Side-chain changes in a nanobody modelled against ribonuclease VapC

The target was ribonuclease VapC from a Thermoleophilaceae bacterium.

Target sequence: MISPDTSVLIAGFVPTHPFHSRAARRLAAVRRDGRLVAHTLAETYAVLTAPGGPYRAGPEAVVDYLEQFLGRPPAALSGSAYADHVRRLSRLALVGGAVYDALIALTATDAGATLVSLDRRAARSYRACGVEAELLN

Starting nanobody, numbered sequentially along the chain rather than by an antibody scheme: QVQLVESGGGLVRPGGSLRLSCAASGSIDSIFAEGWYRQAPGKQRELVARILFDDTIEYADSVKGRFTISRDNAKNAVYLQMNSLKPEDTAVYYCNAWTLGGGIQEYWGQGTQVTVSS

Computed backbone of the complex, before any changes:
């Protein structure tokens, strides 16, 4: 099963996105047999609705869009798994904002899902915590 | 936090070229949008060019075909190649970035002056 990161969800939301059709096809698979990471759900909402940002989408439209992918409950770490992963990040010297990408990747792995991404910069963070994402081209 | 440092501004004749550079440092892995704005004296700050984390690019209509934005992810740098410069391009050019993770934040560089004059 697959889990899309924020980059894929944004591409699916924006019809004029260069990768829209490819993202929409992969998101169709997510609707049938996929799962969102809980943090990715919040992050996608924040990016799409940000005042002054590149998208400035309406909150209700973003929620209606995201609801399509919630056939399974979003994957989240248990409190103990969360704490264990943060401890691991310190040993890997993953600091600052890289923490959030690492937690997304580890949550997807714990749920048995393969991450799909358009974001090469985020993929470096995923790889730093031992997770290989599928990059859409 | 993210720090943005511009370079490459200067004085150039009409029809000339300049290349602006913006070096990003700090918590840069969370950048999802970066680009260039400009502000001429007495004018509002306006978007010039923006590149998103998925390589989607936007240009202001006034610079399309003359300016090219690019990114070097290995150097964490963003460039603005400005060709066929006009007096109307005279402005302070600012690097801008947006980050995510623990919240949405916007950052600005200090600006670099571009002057197009005979």
């Amino acid at each position: 099963m697959i889990s899309p990161d924020t980059s894929v969800l944004i591409a699916g939301f924006v019809p004029t996105h260069p990768f829209h059709s490819r993202a929409a096809r992969r998101l169709a698979a997510v609707r049938r047999d996929g799962r969102l990471v809980a943090h990715t759900l919040a992050e996608t909402y924040a990016v799409l609705t940000a005042p002054g940002g590149p998208y400035r989408a309406g909150p209700e439209a973003v929620v209606d869009y995201l609801e399509q992918f919630l056939g399974r409950p979003p994957a989240a770490l248990s409190g103990s798994a969360y704490a264990d992963h943060v401890r691991r990040l310190s040993r890997l010297a993953l600091v600052g904002g890289a923490v959030y990408d690492a937690l997304i990747a580890l949550t997807a792995t714990d749920a048995g899902a393969t991450l799909v991404s358009l974001d090469r910069r985020a993929a470096r963070s995923y790889r730093a915590c031992g997770v290989e994402a599928e990059l859409l081209n | 936090q993210v720090q943005l440092v511009e370079s490459g501004g200067g004085l150039v004749r009409p029809g000339g070229s300049l290349r602006l550079s913006c070096a990003a440092s700090g918590s840069i892995d969370s950048i999802f949008a970066e680009g260039w704005y400009r502000q001429a004296p007495g004018k509002q700050r306006e978007l010039v060019a923006r590149i998103l984390f998925d390589d989607t690019i936007e240009y202001a209509d006034s610079v399309k075909g003359r300016f090219t934005i690019s990114r070097d992810n290995a150097k964490n740098a963003v460039y603005l190649q400005m060709n066929s410069l006009k007096p109307e391009d005279t402005a302070v050019y600012y690097c801008n970035a947006w980050t995510l993770g623990g919240g949405i934040q916007e950052y600005w560089g200090q600006g670099t002056q571009v002057t197009v004059s005979s």

All structures and effects on binding described here came from computation, not from experiment.

The first mutant changed R to N at position 50 in the nanobody's CDR2, and its predicted binding was weaker than that of the starting design. R50 had rested against P54 in a target loop, which asparagine only grazed. The shorter side chain probably lacked the reach to cover the proline ring.

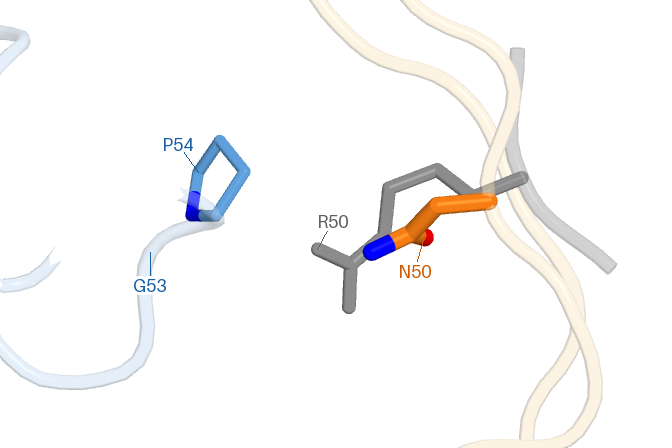
R to N at position 50 is shown near target G53 and P54, with the old side chain in gray, the new one in orange and target residues in blue. These views use one predicted model apiece and draw its polar contacts as dashes; a bond that most other predictions lack is treated as absent in the text.

Changing F to S at position 53 in CDR2, along with G to Y at position 102 in CDR3, was predicted to impair binding. F53 had packed against target S7, I10 and D119, while G102 had lain at the edge of target Y100. The mutant could not be placed reliably on the target, so lost packing at 53 and added bulk at 102 both remained possible causes.

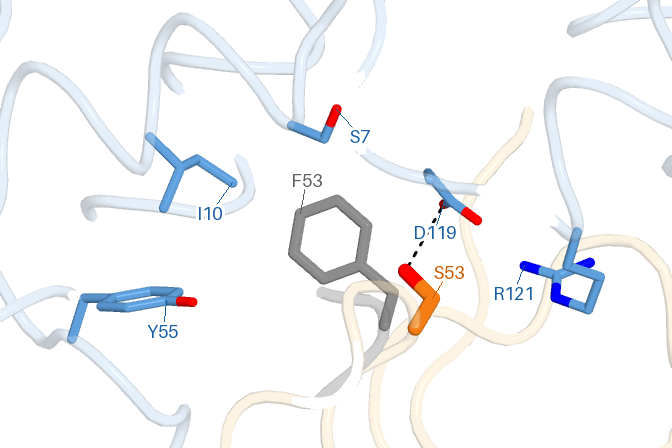
F to S at position 53 is shown with target S7, I10, Y55, D119 and R121.

With G to P at position 101 in CDR3, predicted affinity fell sharply. The glycine had sat close to target H39, E43 and Y100, and no dependable binding geometry emerged for the mutant. Proline restricts the backbone and has no amide hydrogen, so it may have prevented the loop from fitting against these helical residues.

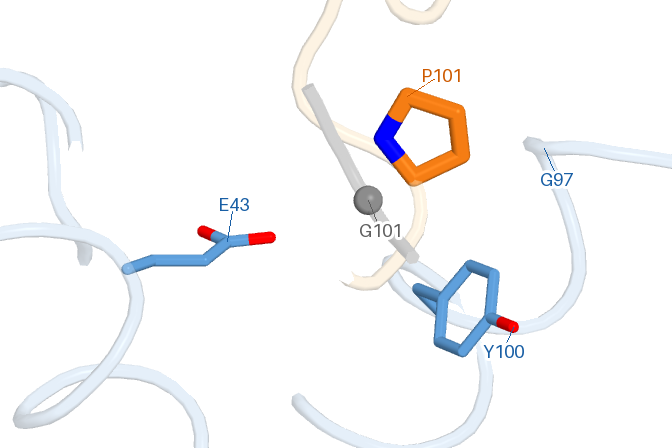
G to P at position 101 is shown with target E43, G97 and Y100.

Next came L to R at position 100 in CDR3, which made predicted binding much stronger. Leucine had packed against target E43 and V47. Arginine gave up V47 but still lay along E43, and it formed salt bridges with target E43, D101 and D119. Nanobody F32 also gained contact with target Y55. A long, positively charged side chain evidently suited this acidic cluster, whose charge leucine could not complement. This mutant became the current lead.

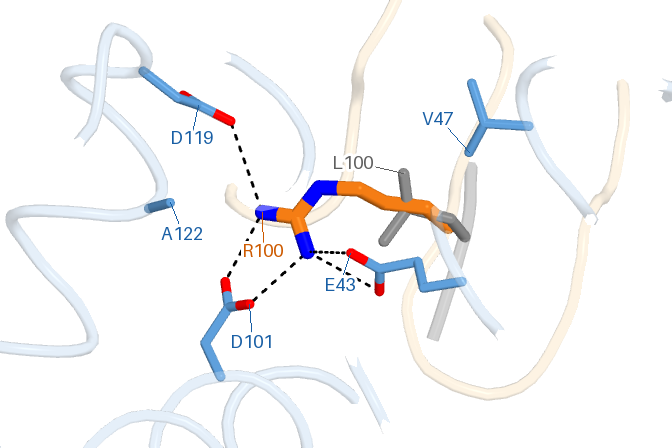
L to R at position 100 is shown with target E43, V47, D101, D119 and A122.

A mutant combining F to N at position 53 with R to G at position 100 was predicted to bind far more weakly than the current lead. N53 hydrogen-bonded to target D119 but lacked the phenylalanine's packing against T6, S7 and I10. G100 made none of the arginine's salt bridges, and nanobody F32 lost target Y55. Removing the charge was a likely cause, although the reduced packing at 53 could also have contributed.

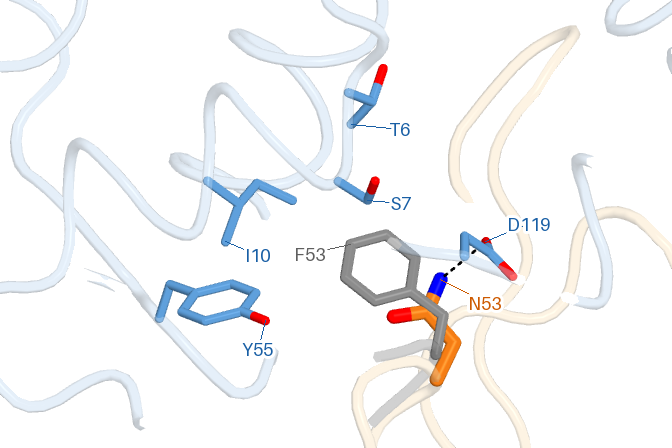
F to N at position 53 is shown with target T6, S7, I10, Y55 and D119.

Predicted affinity rose when I to T at position 28 in CDR1 was paired with F to I at position 53. Position 28 was peripheral: isoleucine had skimmed target R121 and R124, and threonine skimmed only R121. I53 kept target S7 and D119 while giving up T6 and I10. Elsewhere, nanobody I31 and framework N73 gained packing against target R121, and N73 gained a backbone hydrogen bond with R124. The nanobody may therefore have settled more closely against this helix, though neither change could be credited alone. Both were carried into the new lead.

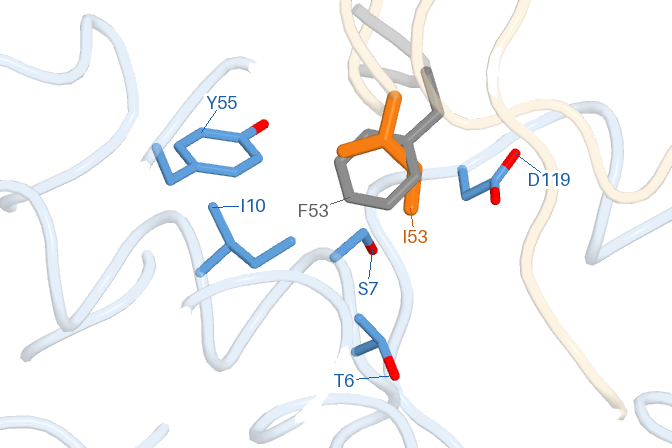
F to I at position 53 is shown with target T6, S7, I10, Y55 and D119.

Introducing R to W at position 50 and I to H at position 53 was predicted to be very damaging. Tryptophan still lay against target P54. Histidine hydrogen-bonded to target D119 but no longer packed against S7, and the bond between nanobody N73 and target R124 disappeared. As with asparagine, a polar bond at 53 accompanied reduced packing, but the bulk or lost charge at 50 may have mattered as well.

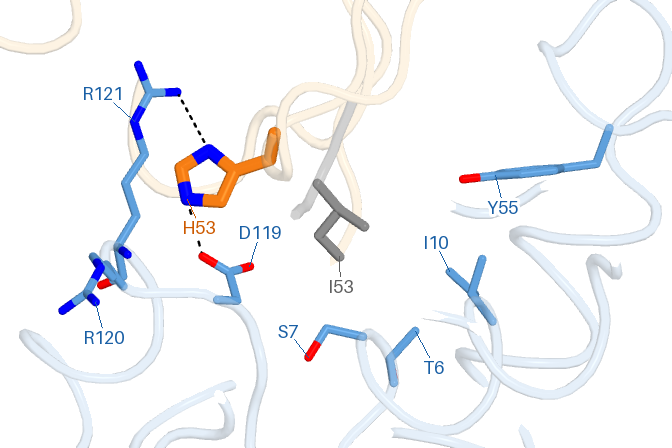
I to H at position 53 is shown with target T6, S7, I10, Y55, D119, R120 and R121.

The combination of F to V at position 32 in CDR1 and G to P at position 101 greatly weakened predicted binding. In the current lead, F32 covered target V47, P54 and Y55, and G101 made backbone hydrogen bonds with target H39 and E43. The mutant's placement was uncertain. Proline had already been strongly unfavorable by itself, so the result said little about valine at 32.

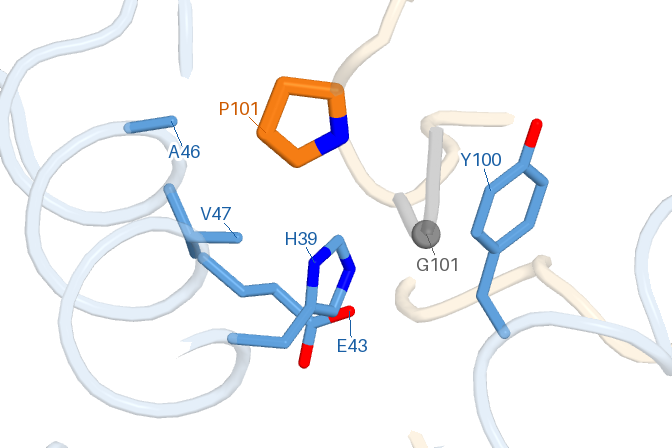
G to P at position 101 is shown with target H39, E43, A46, V47 and Y100, with the mutant superimposed on the earlier design's pose.

Two changes in CDR1, S to R at position 27 and D to E at position 29, were predicted to be tolerated, leaving binding about the same. S27 had hydrogen-bonded to the backbone of target G97, whereas arginine leaned against that residue. D29 had packed against target R121 and formed a salt bridge with R124, but glutamate made only glancing contacts. Nanobody N73 also lost its contacts with both arginines. The structure did not explain why these losses cost so little, and the current lead was retained.

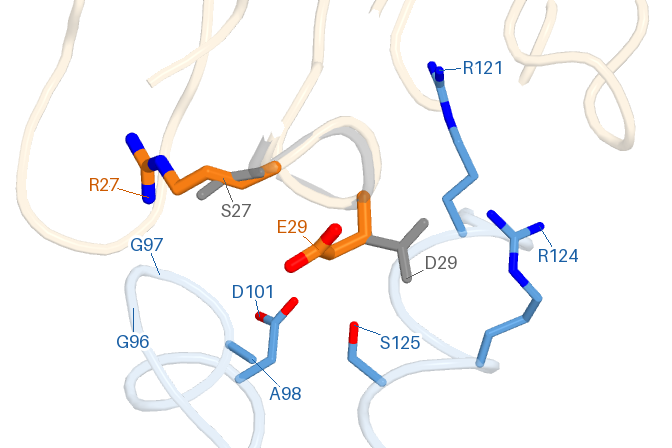
S to R at position 27 and D to E at position 29 are shown with target G96, G97, A98, D101, R121, R124 and S125.

When S to R at position 27 was instead joined by D to N at position 54 in CDR2, predicted affinity fell. R27 again replaced a hydrogen bond to target G97 with packing. D54 had hydrogen-bonded to target H17 and packed against H17 and L118, while asparagine bonded to the backbone of S7 and lay against F19 and L118. The bond from nanobody N73 to target R124 was also lost. Since R27 had appeared in a tolerated mutant, N54 was the likelier cause, though it was not tested alone.

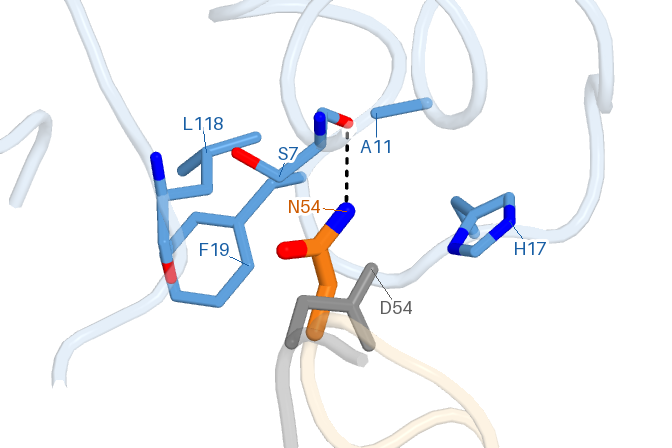
D to N at position 54 is shown with target S7, A11, H17, F19 and L118.

Predicted binding was much weaker after W to V at position 98 and G to V at position 102, both in CDR3. W98 had lain across target G52 and G53, where the absence of side chains lets a flat ring approach the backbone. Valine offers far less surface, and at 102 it may have crowded target Y100 or stiffened the loop. These explanations remained tentative because the mutant had no reliable bound arrangement.

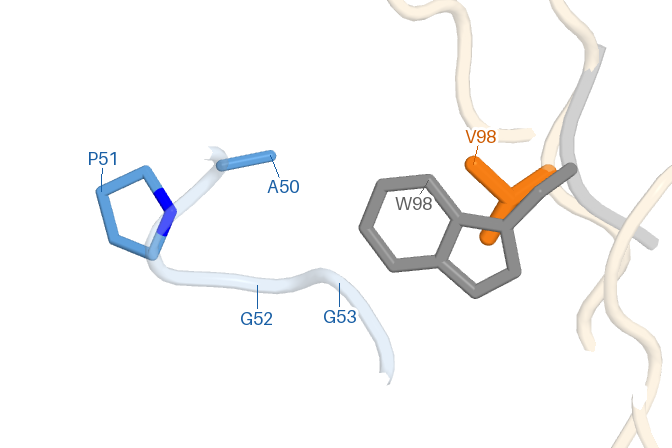
W to V at position 98 is shown with target A50, P51, G52 and G53.

A mutant carrying E to I at position 34 in CDR1 and R to H at position 100 was predicted to impair binding severely. E34 had formed a salt bridge with target R121, whereas isoleucine made no lasting contact. H100 packed against and hydrogen-bonded to target E43, but, being shorter and largely uncharged, it made none of the arginine's salt bridges. Nanobody D29 and I31 also lost their packing against target R121, and D29 its salt bridge with R124. Charge pairing was thus disrupted at both the acidic and the basic patch, which plausibly explained the decline.

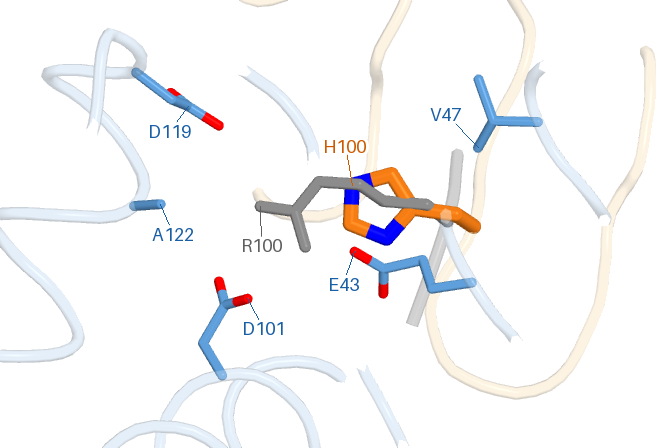
R to H at position 100 is shown with target E43, V47, D101, D119 and A122.

Changing D to E at position 54 and G to R at position 101 lowered predicted affinity steeply. Glutamate kept the hydrogen bond to target H17 and exchanged packing on L118 for F19. R101 lay against target G97 and Y100 but lacked the glycine's backbone hydrogen bonds with H39 and E43. Nanobody I104 gained target A50, while N73 lost its bond to R124. Taken with the proline result, this suggested that the close approach at 101 depended on glycine, although an effect of E54 could not be excluded.

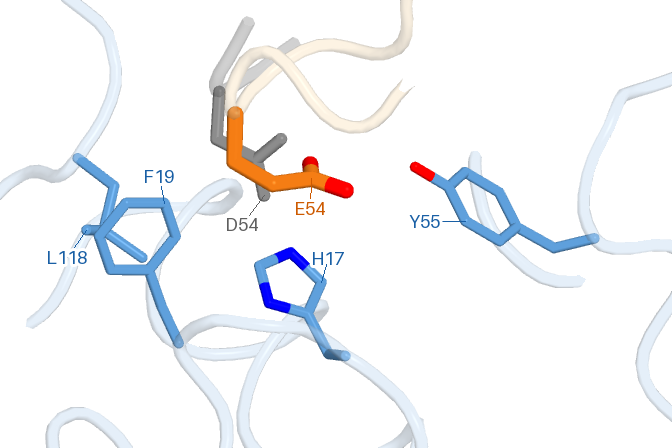
D to E at position 54 is shown with target H17, F19, Y55 and L118.

In CDR2, L to M at position 52 together with D to S at position 55 was predicted to be damaging. Methionine packed against target P54 as leucine had, and nanobody A33 gained contact with the same proline. D55 had only brushed target R120 in the current lead, though the two formed a salt bridge in the starting design, and serine made no persistent contact. The loss of a negative charge near R120 may have mattered, but the small contact differences gave no firm explanation.

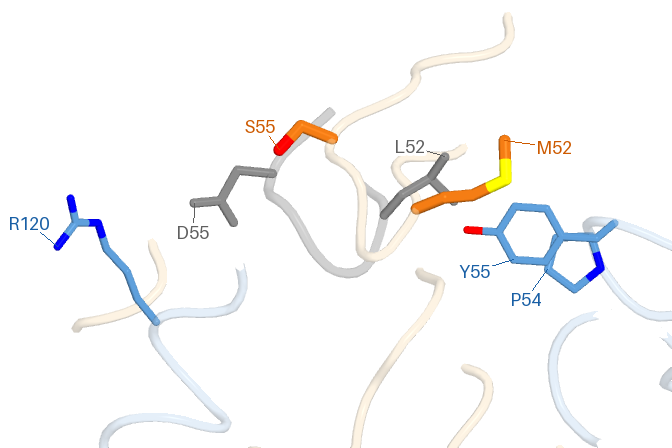
L to M at position 52 and D to S at position 55 are shown with target P54, Y55 and R120.

Predicted affinity was essentially unchanged by L to F at position 52 combined with I to P at position 53. The larger F52 reached target Y55 as well as P54, while P53 kept target D119 but lost S7. A gain in packing at one position may have offset a loss at the other. Neither change was carried forward.

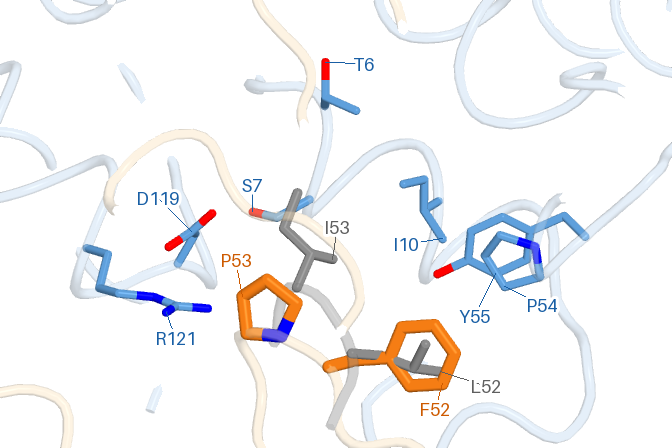
L to F at position 52 and I to P at position 53 are shown with target T6, S7, I10, P54, Y55, D119 and R121.

The pairing of D to G at position 54 with T to A at position 56, also in CDR2, was predicted to be advantageous. Glycine gave up the aspartate's hydrogen bond to target H17 and only skimmed H17, F19 and L118. However, A56 packed against both target H17 and P18, where threonine had reached only P18. Nanobody I53 also gained packing against target I10 and a backbone hydrogen bond with H17. Smaller residues may have let CDR2 draw closer to this target loop, although their separate contributions were unknown. This mutant became the current lead.

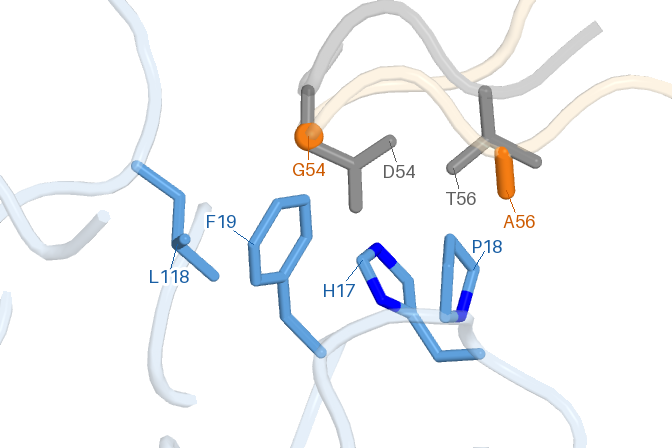
D to G at position 54 and T to A at position 56 are shown with target H17, P18, F19 and L118.

With D to M at position 29 and F to E at position 32, predicted binding became far weaker. M29 only grazed target R121, forfeiting the aspartate's salt bridge with R124 and hydrogen bond to S125. E32 still touched target V47 and Y55, and hydrogen-bonded to Y55, but lost P54. Nanobody I31 lost its backbone bond with target R121, and N73 its bond with R124. New hydrogen bonds, from nanobody S30 to target D101 and from N73 to R121, apparently did not compensate.

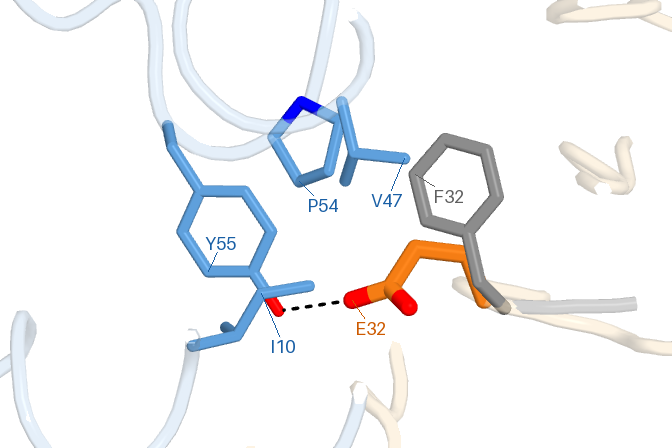
F to E at position 32, from the double mutant, is shown with target I10, V47, P54 and Y55.

Made alone, F to E at position 32 also caused a large fall in predicted affinity. Glutamate again hydrogen-bonded to target Y55 and lost P54. Nanobody W98 picked up that proline, but D29, I31 and N73 each lost an interaction with target R121. Placing a carboxylate against this largely nonpolar patch probably cost more than the hydrogen bond returned. This change was enough to account for the preceding result, leaving the effect of M29 unresolved.

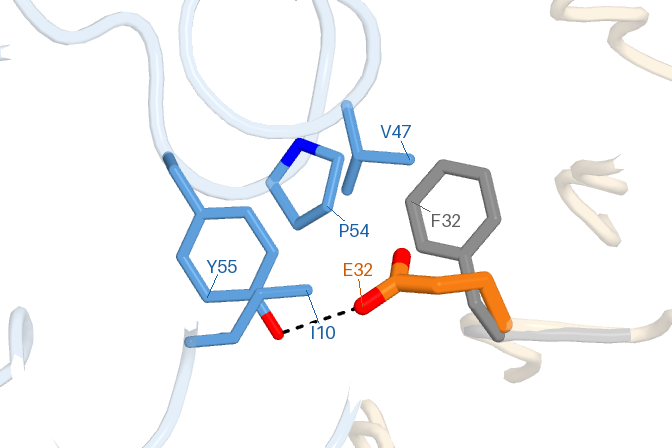
F to E at position 32, as a single change, is shown with target I10, V47, P54 and Y55.

The best design overall carried I to T at position 28, F to I at position 53, D to G at position 54, T to A at position 56 and L to R at position 100. Its interface was modelled with confidence, and its predicted binding was much stronger than that of the starting nanobody.

Final sequence: QVQLVESGGGLVRPGGSLRLSCAASGSTDSIFAEGWYRQAPGKQRELVARILIGDAIEYADSVKGRFTISRDNAKNAVYLQMNSLKPEDTAVYYCNAWTRGGGIQEYWGQGTQVTVSS

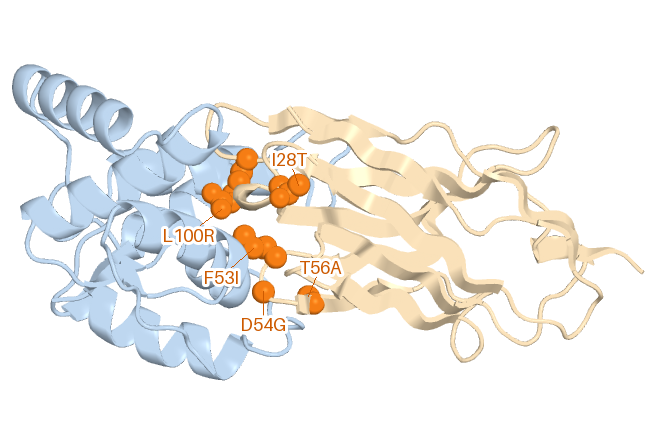
The whole final complex is shown with the target in pale blue, the nanobody in pale orange and the side chains that differ from the start as orange spheres.

Against this target, the predictions most clearly favored arginine at nanobody position 100, facing target E43, D101 and D119, with glycine at 101 to allow backbone bonding to H39 and E43. They also favored the aromatic F32 over target V47, P54 and Y55, and the long R50 against P54. The evidence elsewhere came from paired changes. It pointed to a nonpolar residue at 53 beside target S7 and I10, small residues at 54 and 56 beside H17 and P18, and retention of W98 over target G52 and G53, with glycine at 102. Acidic residues at nanobody positions 29, 34 and 55 complemented target R124, R121 and R120, respectively, although the salt bridge from 29 appeared dispensable in one mutant. The predictions argued most firmly against proline at 101, glutamate at 32 and asparagine at 50, and more tentatively against removing the charge at 100 or trading nonpolar packing at 53 for a side-chain hydrogen bond.